# Substitutions in a minibinder against flavodoxin

The starting design is a helical, 77-residue minibinder that sits against loops and helices of flavodoxin. All structures here are computed, and every verdict on binding comes from a prediction about the interface, not a measurement.

Target: MAQISIFTGSVYGGALLTARALKKDLTEAGHQIRLFEAPELEQLTSHDDAILVCTSTTGQGELPSNLVPFWAEIRDKLPLQNGRPFGVIVLGDSSYGDTYCGAGELMEEALYEIACRKVGDTLRIDAMETVEPEAEALPWAREWAKTLDQTTT

Starting design: NEEEFLKELEEEKEEMEEVLSEAYELYEEGKPEEAKKLIKEFLKKIKNPIMRDEVKYYGMIFILENGLDEKLLYFLV

Binder helix 2 lies along the target's D93, S95 and A127–V131 loop. Helix 3 gathers around target Y12 and reaches Y96, while helix 4 meets target G13, G14, L17 and V131–E134. This design is the first reference, meaning the best so far, on which each step is made.

## Step 1

Q: What does E33Q/L73A/L76G/V77R do?

A: It is expected to hurt greatly, and no reliable placement remains. Binder L73, L76 and V77 lay against target L17, Y12 and L91, respectively. Shrinking two hydrophobic side chains and charging the third probably undoes that packing, though no substitution is isolated.

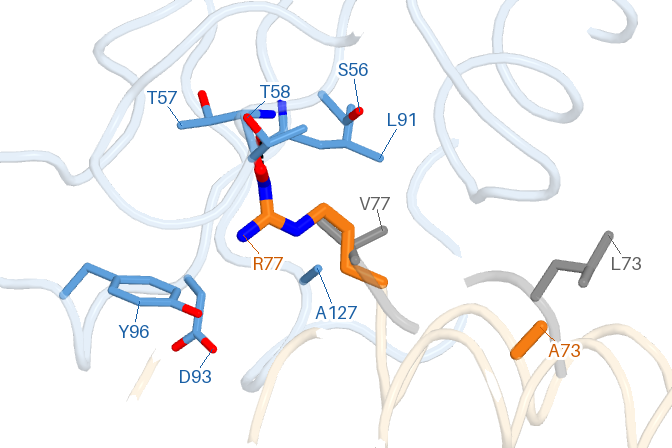
V77R and L73A near target L91, D93 and A127, with old side chains gray, new ones orange and target residues blue. Throughout, dashed lines are the polar contacts of just the one model drawn; the description keeps to bonds found in a majority of the models.

## Step 2

Q: How does K56E/Y57D/L73D/L76A fare?

A: By the model, it is far less likely to bind, and its position is uncertain. Binder K56, Y57 and L76 surrounded target Y12, and L73 touched target L17. Carboxylates and a small alanine plausibly cover these surfaces poorly.

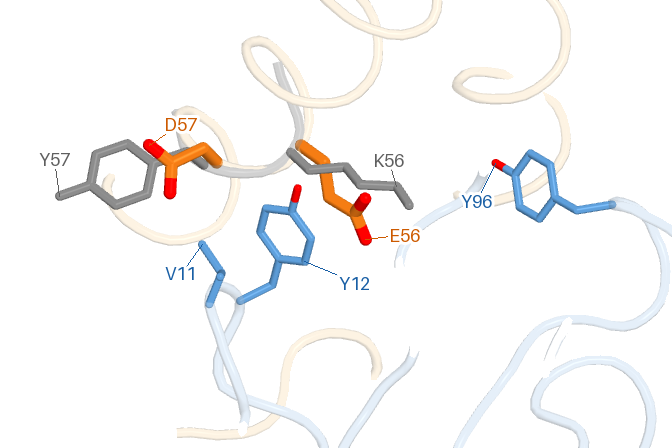
Y57D and K56E, overlaid on the reference pose, near target V11, Y12 and Y96.

## Step 3

Q: What follows from R52Y in helix 3?

A: The substitution is predicted to be strongly deleterious. Arginine rested against target Y96, where a rigid ring may fit less easily, but there is no dependable structure to confirm this.

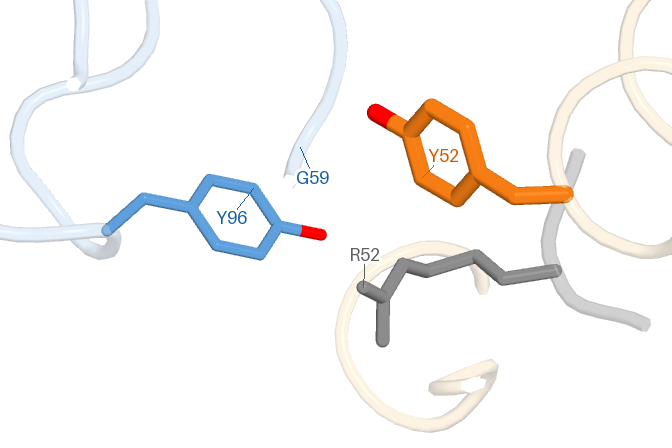
R52Y near target G59 and Y96.

## Step 4

Q: What is the effect of E28Q/K44Y/Y57M/M60S?

A: The set is expected to help and becomes the reference. In helix 2, K44 touched only target S95. Tyrosine, offering a ring and a hydroxyl, hydrogen-bonds to target D93 and S95 and also lies against Y96 and M128. Binder M57 and S60 stay on target Y12, though D53 and K56 leave it, and Q28 makes no lasting contact. Y44 is a plausible source of the gain, but four positions change together.

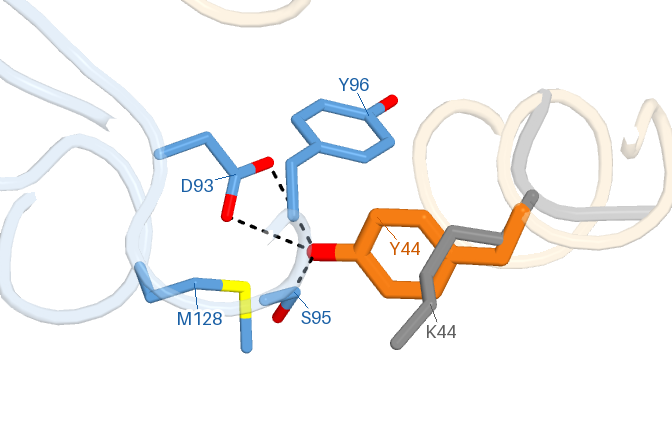
K44Y with target D93, S95, Y96 and M128.

## Step 5

Q: How does D53Y in helix 3 compare?

A: It is predicted to be deleterious. Aspartate only grazed target T58 and G59, whereas tyrosine presses on V11 and Y12. Elsewhere, binder K36 loses its hydrogen bond to target A127, so the added bulk may shift the binder.

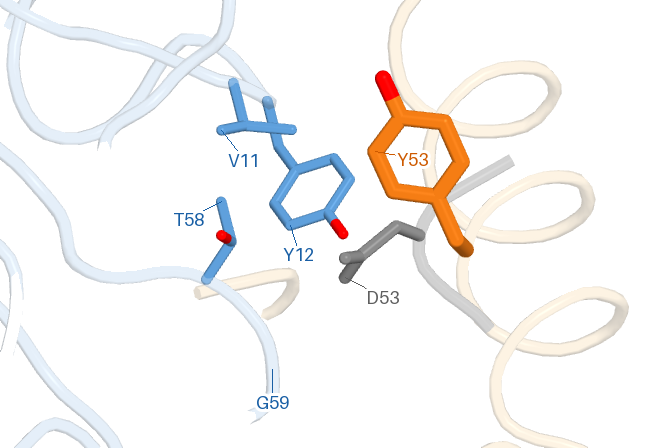
D53Y among target V11, Y12, T58 and G59.

## Step 6

Q: What happens with E70S in helix 4?

A: Binding is less likely, by the model. Glutamate leaned on target L17, which serine hardly reaches. The carbon stem of a charged residue can apparently supply useful packing.

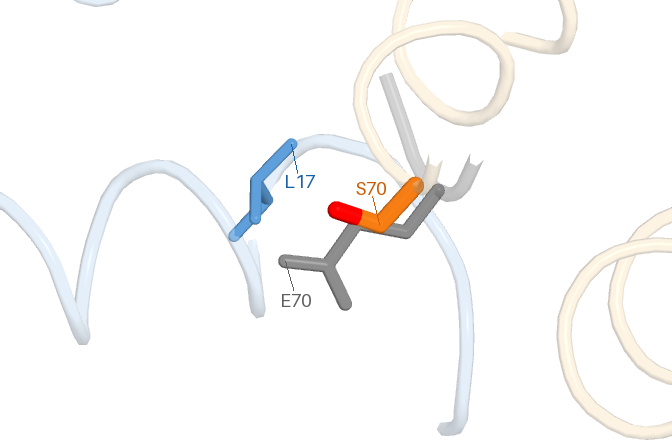
E70S beside target L17.

## Step 7

Q: And E33S in helix 2?

A: This is expected to hurt. Contact with target V131 dwindles, suggesting that serine is too short to cover the valine.

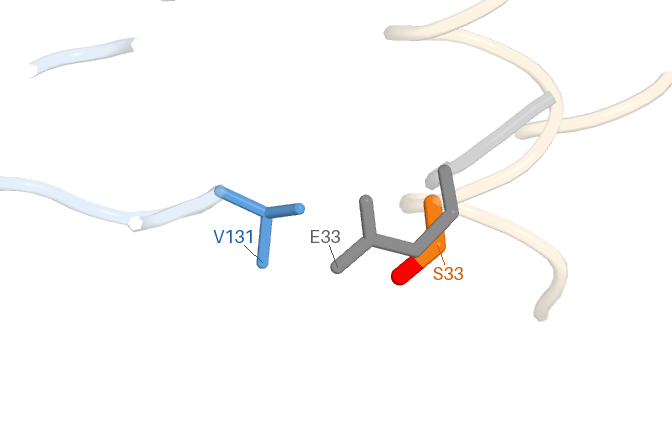
E33S beside target V131.

## Step 8

Q: What does Y44N/S60Q/I61M/E70K do?

A: The combination is predicted to be deleterious. N44 gives up the tyrosine's hydrogen bonds to target D93 and S95. Q60 still touches target Y12, but M61 loses that contact. K70 keeps target L17 while bringing positive charge near target R20. Several of these changes could contribute.

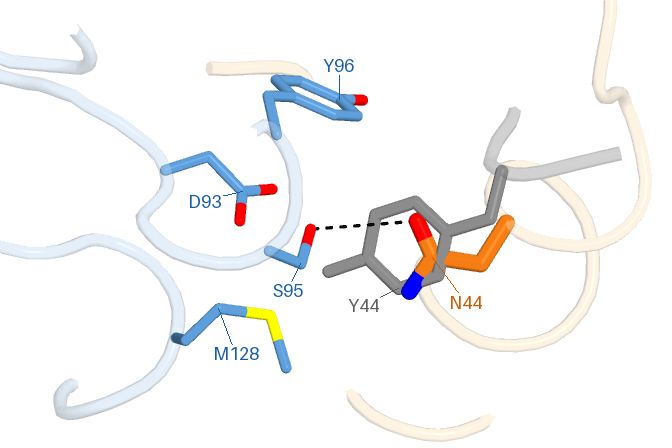
Y44N with target D93, S95, Y96 and M128.

## Step 9

Q: How does I39V in helix 2 fare?

A: It is predicted to be beneficial and joins the reference. Neither side chain steadily touches the target, so direct contacts do not explain the gain. Binder D53 and K56 return to target Y12, and Y74 gains target E132, perhaps because removing one carbon lets the helices settle differently.

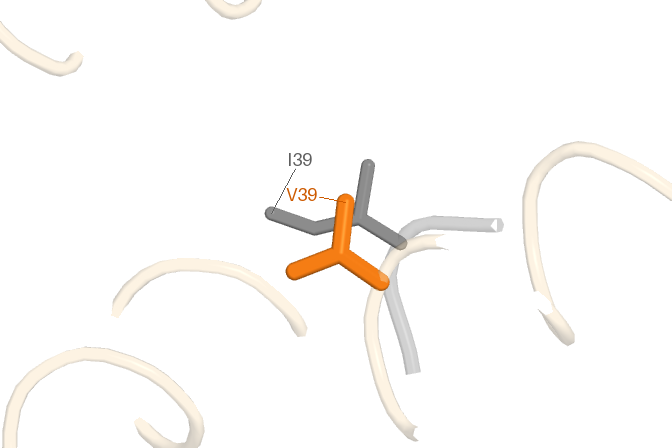
I39V, with no target residue close enough to draw.

## Step 10

Q: What does R52Y do on this reference?

A: It is expected to hurt. Tyrosine keeps target Y96 and adds hydrogen bonds to D93 and S95, but binder K40 loses its salt bridge to D93, and Y44 its hydrogen bond there. The newcomer seems to displace established partners.

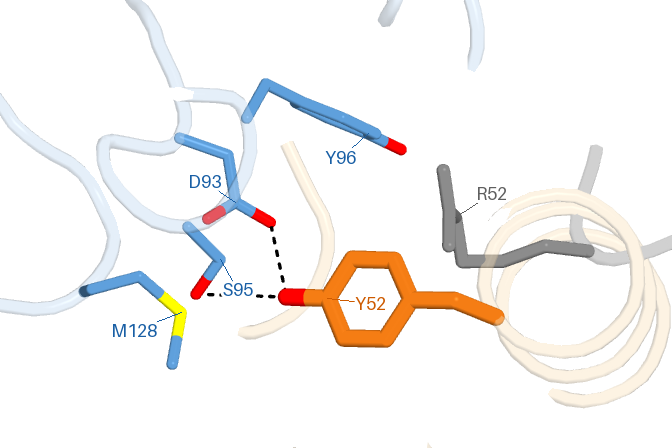
R52Y with target D93, S95, Y96 and M128.

## Step 11

Q: What comes of P32T/K71R/L73M/F75A?

A: The model makes this design much less likely to bind. In helix 4, R71 keeps lysine's charge but loses its salt bridges to target E132 and E134. M73 leaves target L17, and A75 lacks the ring that covered target V131. These losses probably add up, while P32 had little contact to lose.

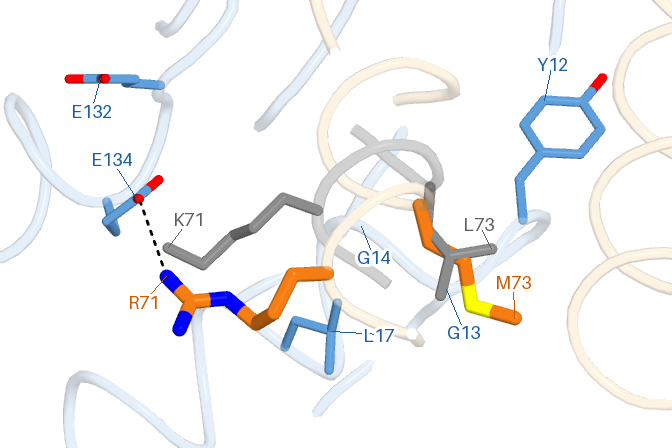
L73M and K71R near target G13, L17, E132 and E134.

## Step 12

Q: What about V77L at the binder's C-terminus?

A: Leucine is predicted to be deleterious. It retains target L91 and A127 but trades G92 for G14. The site may suit valine's compact shape better.

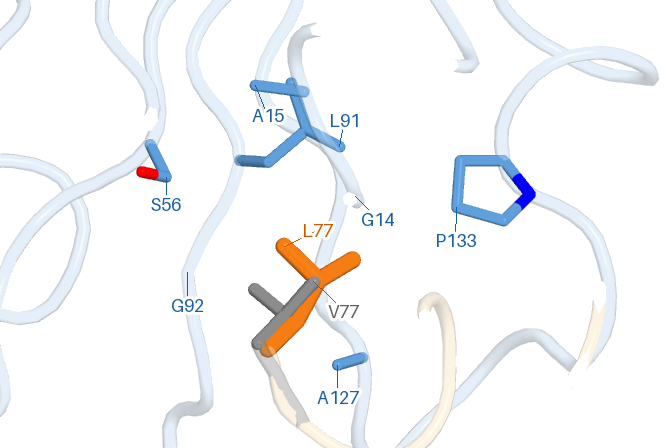
V77L among target G14, L91, G92 and A127.

## Step 13

Q: How does Y44F/E70D/K71E/L73E compare?

A: It is expected to hurt badly, leaving no trustworthy arrangement of the complex. F44 lacks tyrosine's hydroxyl, D70 shortens a side chain that reached target L17, and E73 puts charge by that same leucine. E71 may repel target E132 and E134, which lysine paired with. Their separate costs are unknown.

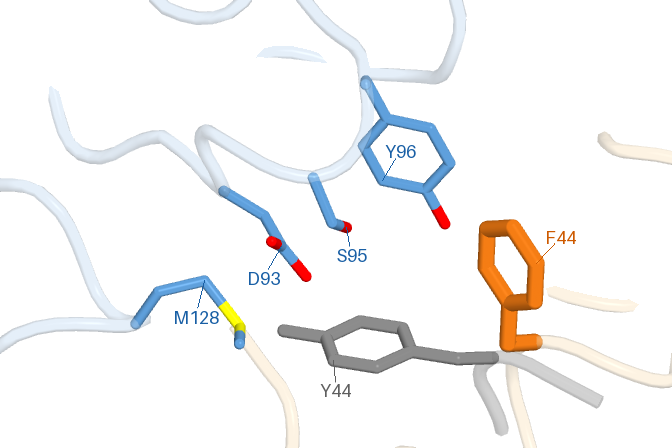
Y44F near target D93, S95, Y96 and M128.

## Step 14

Q: What is the effect of K36E in helix 2?

A: Binding becomes far less likely, by the model, with no convincing placement. Lysine hydrogen-bonded to the backbone of target M128 and lay against T130 and V131. Charged glutamate cannot donate to a backbone carbonyl, and this acidic loop may repel it.

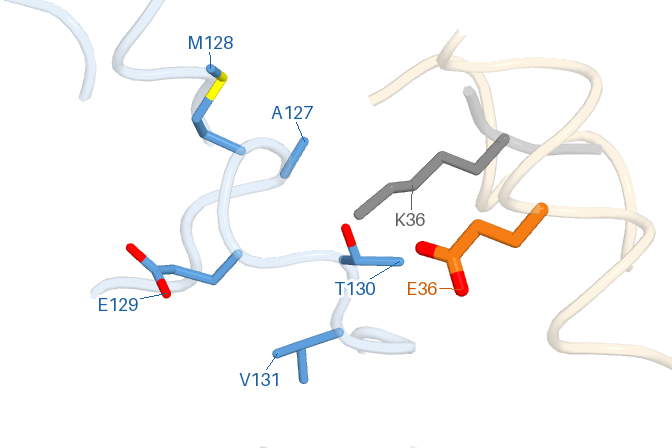
K36E beside the target's A127–V131 loop.

## Step 15

Q: What happens with R52K/K71A/Y74H/L76A?

A: The set is predicted to be highly deleterious. K52 keeps target Y96 and adds hydrogen bonds to S95, while H74 preserves most of tyrosine's contacts. The alanines are likelier causes, though untested alone: A71 forfeits the salt bridges to target E132 and E134, and A76 no longer reaches target Y12. Binder K40 and Y44 also let go of target D93.

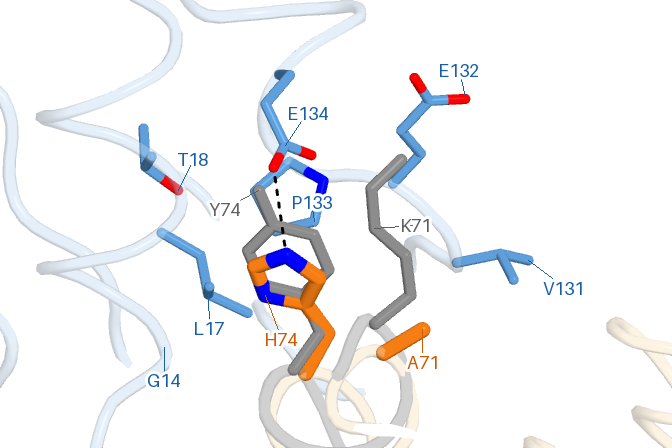
Y74H and K71A near target G14, L17, E132, P133 and E134.

## Step 16

Q: How does K36H in helix 2 fare?

A: Histidine is expected to help and is carried forward. It keeps target V131 and moves the backbone hydrogen bond from target M128 to A127. Binder Y44 gains target M128 but loses Y96 and its hydrogen bond to S95. Like lysine and unlike glutamate, histidine can donate a hydrogen bond, and its compact ring may fit this loop better.

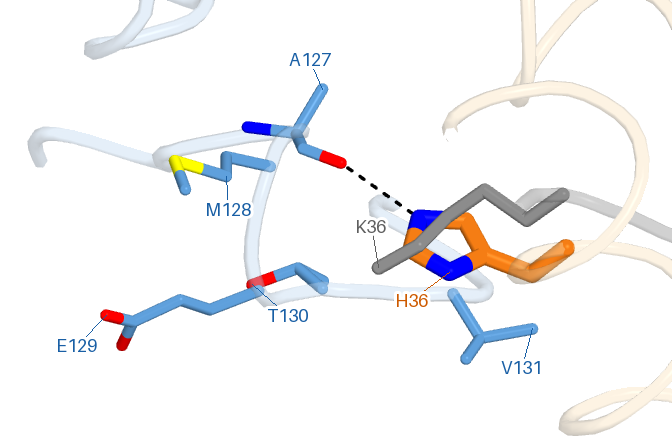
K36H beside the target's A127–V131 loop.

## What this target wants

The best design carries E28Q/K36H/I39V/K44Y/Y57M/M60S and is, by the model, far more likely to bind than the start.

Final design: NEEEFLKELEEEKEEMEEVLSEAYELYQEGKPEEAHKLVKEFLYKIKNPIMRDEVKMYGSIFILENGLDEKLLYFLV

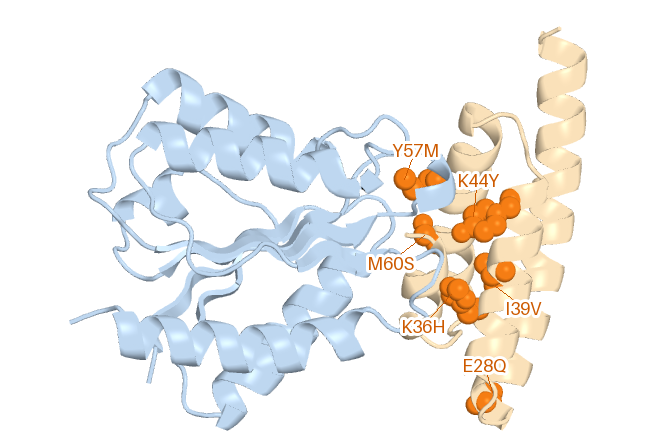
The final complex, with the target pale blue, the binder pale orange and side chains that differ from the start as orange spheres.

In binder helix 2, the predictions favor a hydrogen-bond donor at 36, with histidine the best tried, valine at 39, and K40 and Y44 meeting target D93. In helix 3, they favor arginine over tyrosine at 52, against target Y96. Binder K56, M57, S60 and L76 surround target Y12.

At the binder's C-terminal end, the favored design keeps E70 and L73 on target L17, lysine at 71 by target E132, aromatic Y74 and F75 along target V131–E134, and compact V77 against target L91.

The predictions argue against glutamate at binder 36, serine at 33 or 70, and extra bulk at 53 or 77. From combined substitutions only, they also discourage acids at 71 or 73 and trimming helix 4's hydrophobic side chains.